The target is a Tsi6 domain-containing protein from Pseudomonadota, possibly a single domain of it. Its binding site spans helices and loops, mixing hydrophobic and charged side chains.

Target sequence: MNTTNLLSKIDQALTGIELNSSGASANIESIHRQLTWCRAQLTGQPSEHKQGPLTMGLIATREFDMWGDNPELASLINEIQRAFG

Starting antibody Fv: VH: EVQLLESGGGLVQPGGSLRLSCAASGFTFSDYIMSWVRQAPGKGLEWVSSIGESGSRIYYADSVKGRFTISRDNSKNTLYLQMNSLRAEDTAVYYCARNNDDKDTLSYPMDVWGQGTTVTVSS VL: QAVLTQPASLSASPGASASLTCTLRSGIDVDVYSIYWYQQKPGSPPQYLLRYYQDYLKQQGSGVPSRFSGSKDASANAGILLISGLQSEDEADYYCMILHSKSQVFGGGTKLTVL

Here is the predicted structure of the unmutated complex.
């Protein structure tokens, strides 16, 4: 997957989590922080100095697939995580 | 010590009803998601239903939707399963299980199980 | 088609290793899911063994010996339970489980015999 395509998917995911912002704000903030870090790696922009292994895919599966009605958003976030791993 | 004790099983005819109970002790019941898992004689495990800590999030296996109702009474530390329109294929041992939502490892294991209560649906 | 498929039986010698597989249905990617493992001895309820998502995010059940470990085989789309240094008390039924589509889905189970 090329960089332009991956950036587009990250921006799509960021929009998606904002539109699906029910209930679990700490989990949503964690996904947002991880996506923001991923985006900075692709654009060369400054980012946080530290991030652990990406967990946003697992969180998204729980929040949007297992306990929510948006499995496509969960799949998108898992695809992004896989590209960085 | 953490314990789960199921009761309410028995012999019932097809189309009948039963209500299972699971008494919890040794932990703060209202902090845990709870589940029912069943096992037909000689067969594997089948998840039946889960209920969130407050009782607001509820999930059912497709095989029991519309016939079974899970509930909990946090003031009595008790989980329930109301089973209506019972069928022969509902014959099983029914286990009560506690789901430990471990935020540090992002895991959701059924870490405590009861001994089970037997439901037999037979004409 | 079943969501999770396990071989019905497996035999191994004491002191050897057993590798129990849990294969996900085509279209369900093992990389996305935590794989939970449960042990059930005859006449007893299941007991939680461990969970594996990735090497950096895994969990051992309370009191479960370190000779039980989890992994994944991405080319086979499978979760794996490895039991090393097999002992007679490891003879049991083993179930895998994933959280999928608002459900807690179990495999059919593998009967492990230690001979």
């Amino acid at each position: 997957m090329n960089t332009t395509n991956l950036l587009s998917k990250i921006d799509q995911a960021l929009t998606g989590i904002e539109l699906n912002s029910s209930g679990a704000s700490a989990n949503i903030e964690s996904i947002h922080r991880q996506l923001t870090w991923c985006r900075a790696q692709l654009t060369g922009q400054p980012s946080e100095h530290k991030q652990g292994p990406l967990t946003m895919g697992l969180i998204a599966t729980r929040e949007f697939d297992m306990w929510g009605d948006n499995p496509e958003l969960a799949s998108l976030i898992n695809e992004i995580q896989r590209a960085f791993g | 010590e953490v314990q789960l004790l199921e009761s309410g099983g028995g012999l019932v005819q097809p189309g009948g009803s039963l209500r299972l109970s699971c008494a919890a002790s040794g932990f703060t019941f209202s902090d845990y998601i709870m589940s029912w898992v069943r096992q037909a004689p000689g067969k594997g495990l089948e998840w039946v239903s889960s209920i969130g800590e407050s009782g607001s999030r509820i999930y059912y296996a497709d095989s029991v939707k519309g016939r079974f109702t899970i509930s909990r009474d946090n003031s009595k530390n008790t989980l329930y399963l109301q089973m209506n329109s019972l069928r022969a294929e509902d014959t099983a041992v029914y286990y009560c299980a506690r789901n430990n939502d471990d935020k540090d490892t992002l895991s959701y294991p059924m870490d405590v199980w009861g001994q089970g209560t037997t439901v037999t649906v037979s004409s | 088609q079943a969501v999770l498929t396990q071989p019905a039986s497996l035999s191994a010698s004491p002191g050897a290793s057993a590798s129990l597989t849990c294969t996900l249905r085509s279209g369900i990617d093992v990389d996305v899911y935590s794989i939970y493992w449960y042990q059930q001895k005859p006449g007893s309820p299941p007991q939680y063994l461990l969970r594996y998502y990735q090497d950096y995010l895994k969990q051992q059940g309370s009191g479960v010996p370190s000779r039980f470990s989890g992994s994944k085989d991405a080319s086979a789309n499978a979760g794996i339970l490895l039991i090393s240094g097999l002992q007679s008390e490891d003879e049991a039924d083993y179930y895998c489980m994933i959280l999928h589509s608002k459900s807690q889905v179990f495999g059919g189970g593998t009967k492990l015999t230690v001979l």

All structures and binding effects here come from computation, and none has been measured. Antibody residues are marked HC (heavy chain) or LC (light chain), unmarked residues belong to the target, and numbering is sequential along each chain.

At the start, HC L106 rests against T55, L58 and I59, while HC R57, HC Y59 and HC Y108 gather around W67. LC D29 and LC D31 pair with R82, and LC K102 with D69. Each trial modifies the best design so far, called the parent.

What happens with HC R57K+K103D+L106G?

Prediction: The variant scores below the parent. It has no reliable pose, so only the old contacts guide us. HC K103 has no steady partner, but glycine removes the leucine lying against T55, L58 and I59, and lysine may cover W67 less well than arginine.

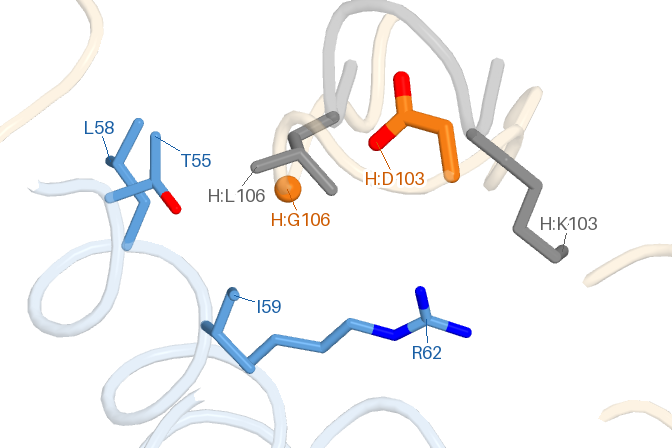
HC L106G+K103D near T55, L58, I59 and R62, with old side chains gray, new ones orange and target residues blue. Dashes in these pictures mark polar contacts in a single prediction; only those that persist from model to model count as bonds in the text.

How does HC G55E+R57K+L106G fare?

Prediction: It is predicted to bind more weakly, and its placement is also uncertain. HC G55 makes no stable contact in the parent. Suspicion falls on the mutations shared with the previous trial, though neither is tested alone.

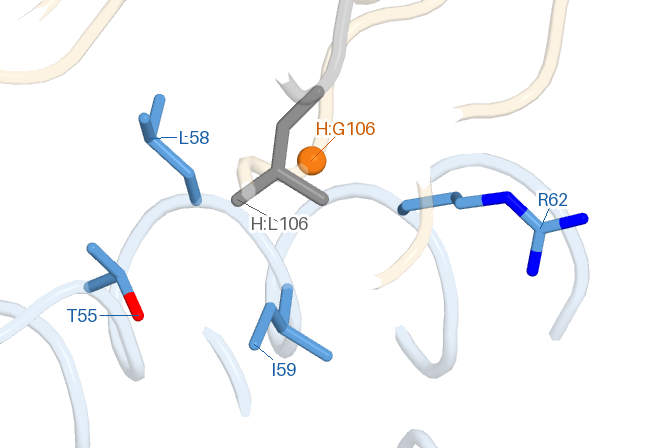
HC L106G beside T55, L58, I59 and R62.

What does LC Y53M+S101A do?

Prediction: It brings a predicted loss, with no dependable pose. LC S101 only grazes D65, whereas LC Y53 lies against L58 and hydrogen-bonds to Q81. Methionine lacks both ring and hydroxyl, a plausible cost.

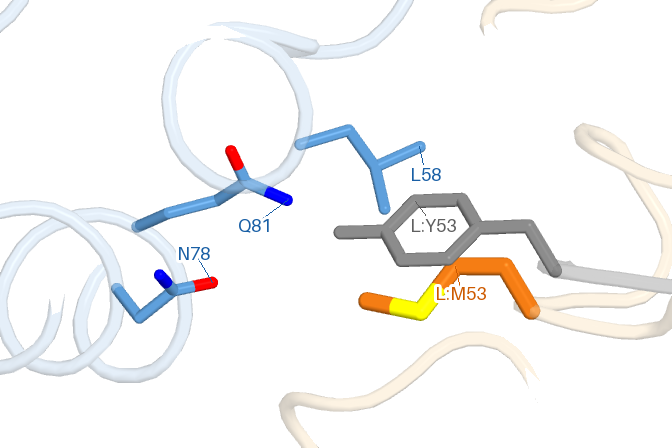
LC Y53M with L58, N78 and Q81.

What about LC R51I+K102W?

Prediction: This scores below the parent. The new contacts are unresolved, but tryptophan cannot reproduce the salt bridge from LC K102 to D69. The framework residue LC R51 only brushes L58, though its replacement could matter too.

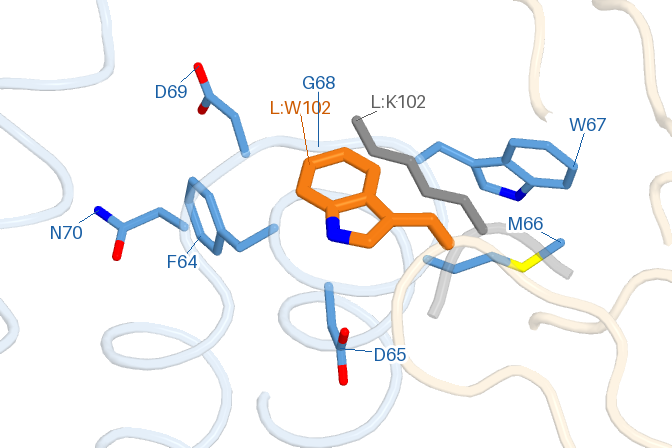
LC K102W near D65, M66, W67 and D69.

Where does HC R57L with LC R51L+K102V land?

Prediction: Weaker binding is predicted, without a settled pose. Each mutation swaps a positive side chain for a hydrophobic one, giving up the charge pairing with D69 and perhaps disturbing the packing at W67.

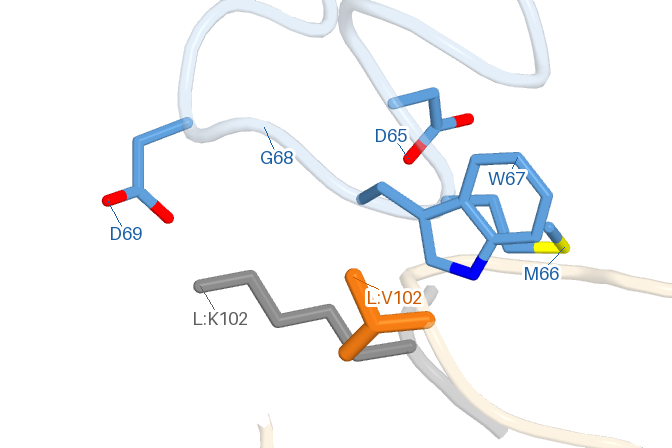
LC K102V near D65, W67 and D69, with the variant laid onto the parent's pose.

What follows from LC D31Q+L99M+K102M?

Prediction: A predicted loss follows. No trustworthy pose emerges, but neutral side chains cannot keep the salt bridges of LC D31 to R82 and LC K102 to D69. The leucine against M66 changes too, so the cause may be shared.

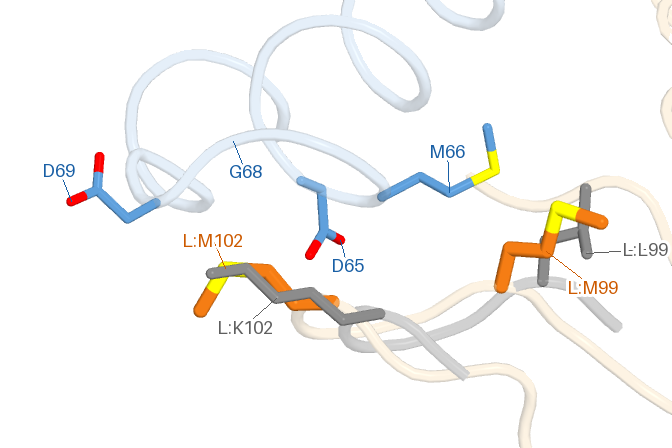
LC K102M+L99M with D65, M66, G68 and D69.

How about HC L106I+S107D with LC K102Y?

Prediction: The combination scores below the parent and cannot be placed with confidence. Isoleucine reshapes the side chain facing T55, L58 and I59, and aspartate replaces a serine that skims R62. Tyrosine removes the charge facing D69, a possible common thread with the preceding losses.

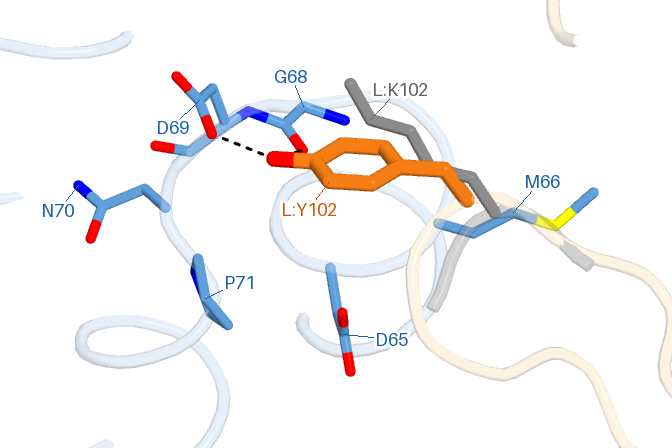
LC K102Y near D65, D69, N70 and P71.

What would you expect from HC T105Q with LC Y33D+I35V?

Prediction: This is a large predicted gain, and the variant becomes the parent. LC Y33 only brushes T61 and D65, but the aspartate replacing it sits against L58 and forms a salt bridge with R62. LC Y36 also hydrogen-bonds to R62, and the LC V32 backbone to T61, while HC D101 loses its bridge to R62.

Neither of the other mutated positions steadily touches the target, before or after. A short acid beside the target's arginine is therefore the likeliest explanation, although the trial does not isolate it.

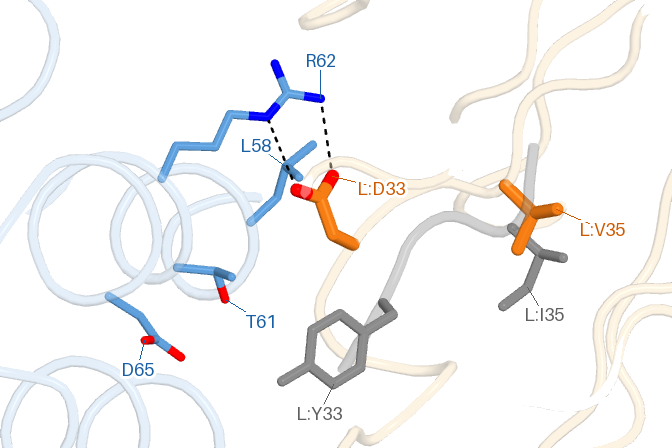
LC Y33D+I35V with L58, T61, R62 and D65.

What does HC Y59R+P109E change?

Prediction: The variant is predicted to bind more tightly, and both mutations carry forward. Arginine keeps the tyrosine's packing against W67 and adds a hydrogen bond to the M66 backbone, jobs that suit its flat, hydrogen-donating tip. HC I33 now meets W67 and HC Y108 hydrogen-bonds to it, although light-chain contacts with T61, L54 and M66 drop away. HC position 109 has no steady contact either way, so any contribution is probably indirect.

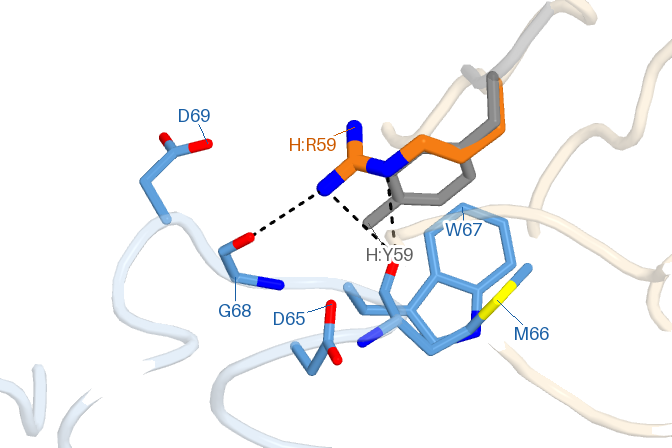
HC Y59R near M66 and W67, with the old binder laid onto the new pose.

How does HC L106F with LC S103Q compare?

Prediction: It scores below the parent. Phenylalanine keeps the leucine's contacts with T55, L58 and I59 and its backbone hydrogen bond to R62, while LC position 103 still just grazes M66. The contacts do not explain this loss.

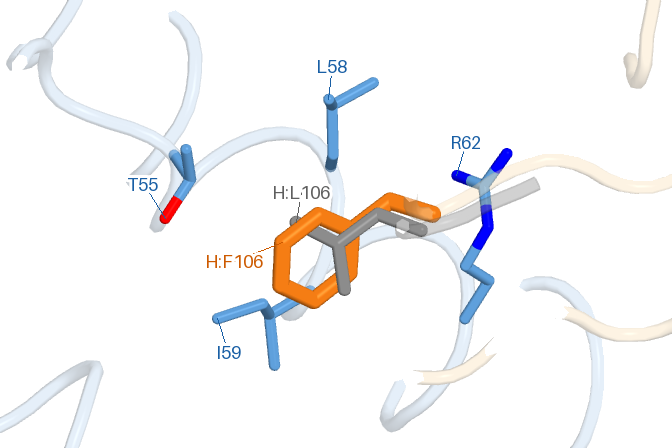
HC L106F with T55, L58, I59 and R62.

What comes of HC R59Y with LC V32I+D33L?

Prediction: Binding is predicted to weaken. LC L33 cannot pair with R62 and scarcely reaches L58, while HC Y59 stays against W67 but loses the bond to the M66 backbone. HC I33 and HC R57 also leave W67. LC I32 retains N78 and regains the backbone bond to T61, and HC D101 bridges to R62 again, but these recoveries apparently fall short.

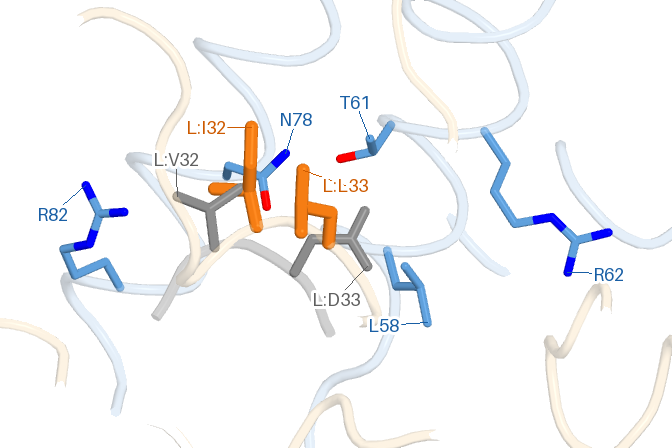
LC V32I+D33L with L58, T61, R62 and N78.

And HC R59Q with LC S103I?

Prediction: The pair gives a predicted loss. Glutamine preserves the bond to the M66 backbone but no longer lies against W67, which also loses its hydrogen bond from HC Y108. LC position 103 gives up only a faint touch on M66. Together with the tyrosine result, this suggests that arginine suits HC position 59 because it both packs and bonds.

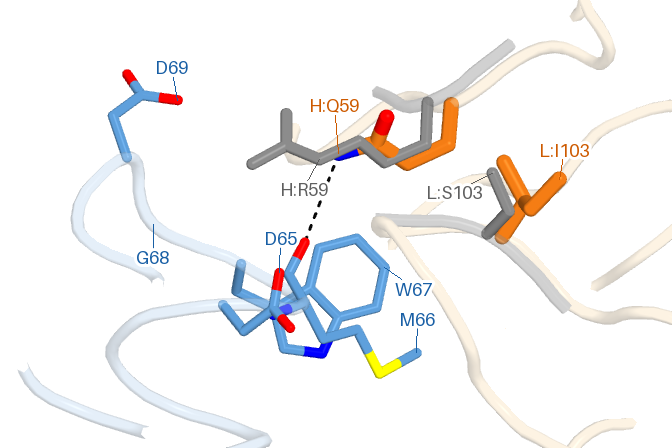
HC R59Q and LC S103I near M66, W67 and D69.

What is the effect of HC R57S with LC Y53K?

Prediction: The variant scores far below the parent, with no reliable pose. Serine is probably too short to reach W67 as arginine does, and lysine seems a poor substitute for a ring that covers L58 while presenting a hydroxyl to Q81.

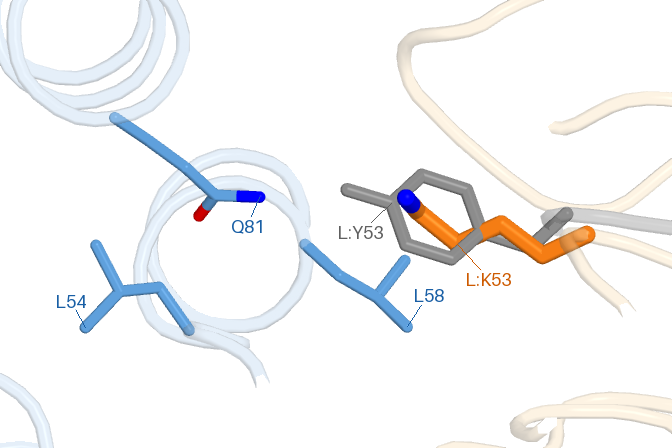
LC Y53K with L54, L58 and Q81.

Where does HC L106S+Y108E with LC D29Q lead?

Prediction: It leads to a predicted gain and becomes the parent. HC E108 gives up the tyrosine's packing against M66 and W67, but still hydrogen-bonds to W67 and now lies along R62 in a salt bridge. HC D101 rejoins R62 as LC D33 and LC Y36 let go, and HC R59 adds a bond to the W67 backbone.

HC S106 still touches L58 and I59, though it loses T55 and the backbone bond to R62. LC Q29 holds R82 by a hydrogen bond in place of a salt bridge. The new charge pairing around R62 plausibly outweighs these concessions.

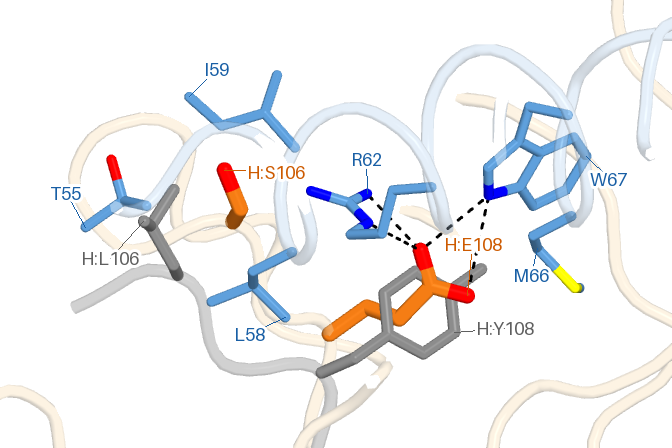
HC L106S+Y108E with L58, I59, R62, M66 and W67.

What do you make of LC Y53N+K102S?

Prediction: It is predicted to bind far more weakly. Asparagine hardly reaches L58 and loses Q81. Serine finds backbone-mediated hydrogen bonds with D65 but abandons D69. A new salt bridge from HC R57 to E63 apparently cannot compensate, and either mutation could carry most of the cost.

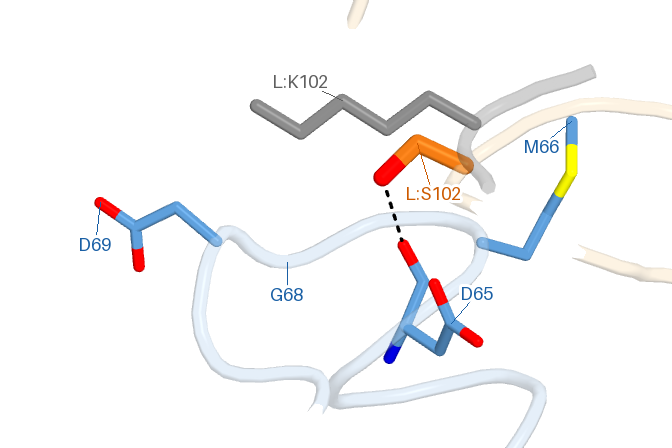
LC K102S with D65, M66, G68 and D69.

How does HC I33M+E108D with LC V32N turn out?

Prediction: It scores below the parent. HC D108, one carbon shorter than glutamate, loses the salt bridge to R62 and the hydrogen bond to W67, and HC D101 also releases R62. HC M33 stays against W67, while LC N32 keeps N78 and trades the T61 bond for one to R82. Insufficient reach at HC position 108 is a reasonable inference.

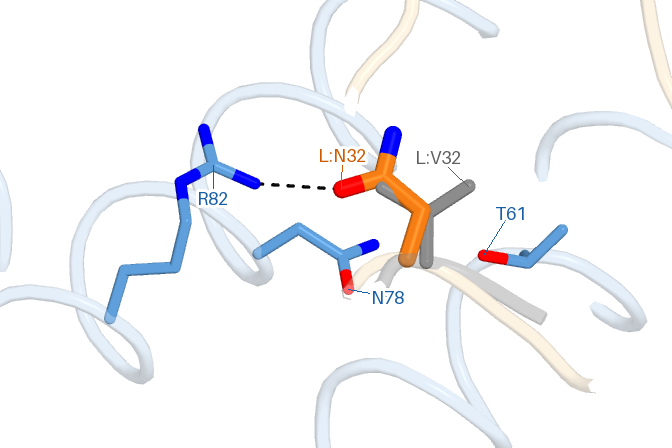
LC V32N with T61, N78 and R82.

What happens with LC D31L+V32I+S34F?

Prediction: The predicted loss is large. LC L31 forfeits the salt bridge to R82, and LC I32 loses the T61 bond and only skims N78. LC F34 meets L58 more fully than serine does, yet HC D101 parts from R62. Since isoleucine keeps its contacts in an earlier trial, the lost charge or the combined bulk may be unsettling this loop.

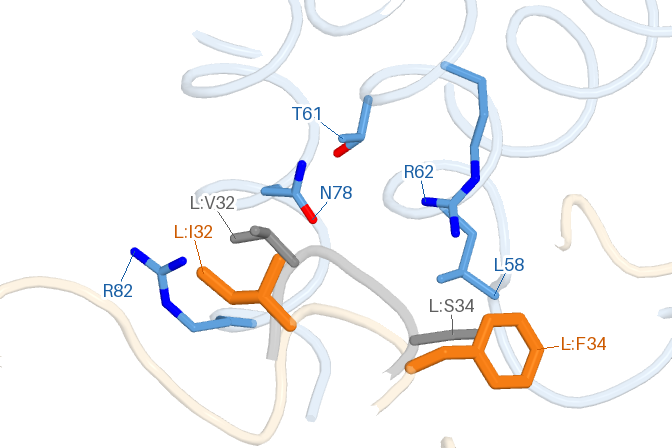
LC V32I+S34F with L58, T61, N78 and R82.

The best design overall carries HC Y59R+T105Q+L106S+Y108E+P109E and LC D29Q+Y33D+I35V. It is predicted to bind far more tightly than the start, with a confidently modelled interface.

Final sequence: VH: EVQLLESGGGLVQPGGSLRLSCAASGFTFSDYIMSWVRQAPGKGLEWVSSIGESGSRIRYADSVKGRFTISRDNSKNTLYLQMNSLRAEDTAVYYCARNNDDKDQSSEEMDVWGQGTTVTVSS VL: QAVLTQPASLSASPGASASLTCTLRSGIQVDVDSVYWYQQKPGSPPQYLLRYYQDYLKQQGSGVPSRFSGSKDASANAGILLISGLQSEDEADYYCMILHSKSQVFGGGTKLTVL

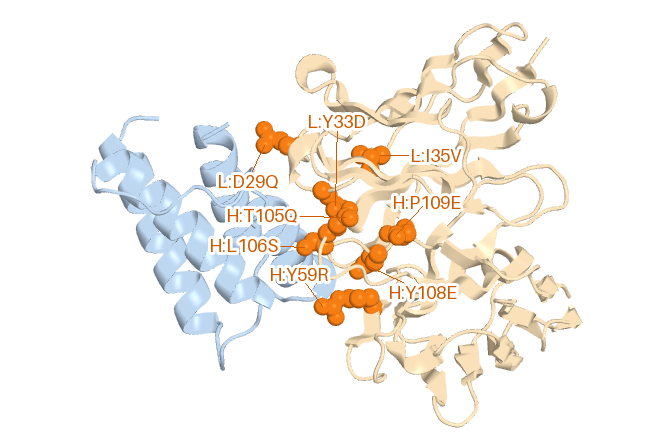
The final complex, with the target pale blue, the binder pale orange and side chains that differ from the start as orange spheres.

The predictions favor a binder that offers R62 acidic partners with enough reach, here HC E108 and HC D101. Around W67 they favor arginine at HC position 59, which packs against the tryptophan and bonds to the nearby backbone, supported by HC I33, HC S50 and HC R57. They also favor tyrosine at LC position 53 for L58 and Q81, lysine at LC position 102 for D69, and aspartate at LC position 31 for R82. A small serine can serve at HC position 106, beside L58 and I59.

Because the mutations come in groups, each preference remains an inference. The changes to avoid appear to be replacing LC Y53, removing the charge of LC D31 or LC K102, shortening HC E108, and loading LC positions 31 to 34 with extra hydrophobic bulk.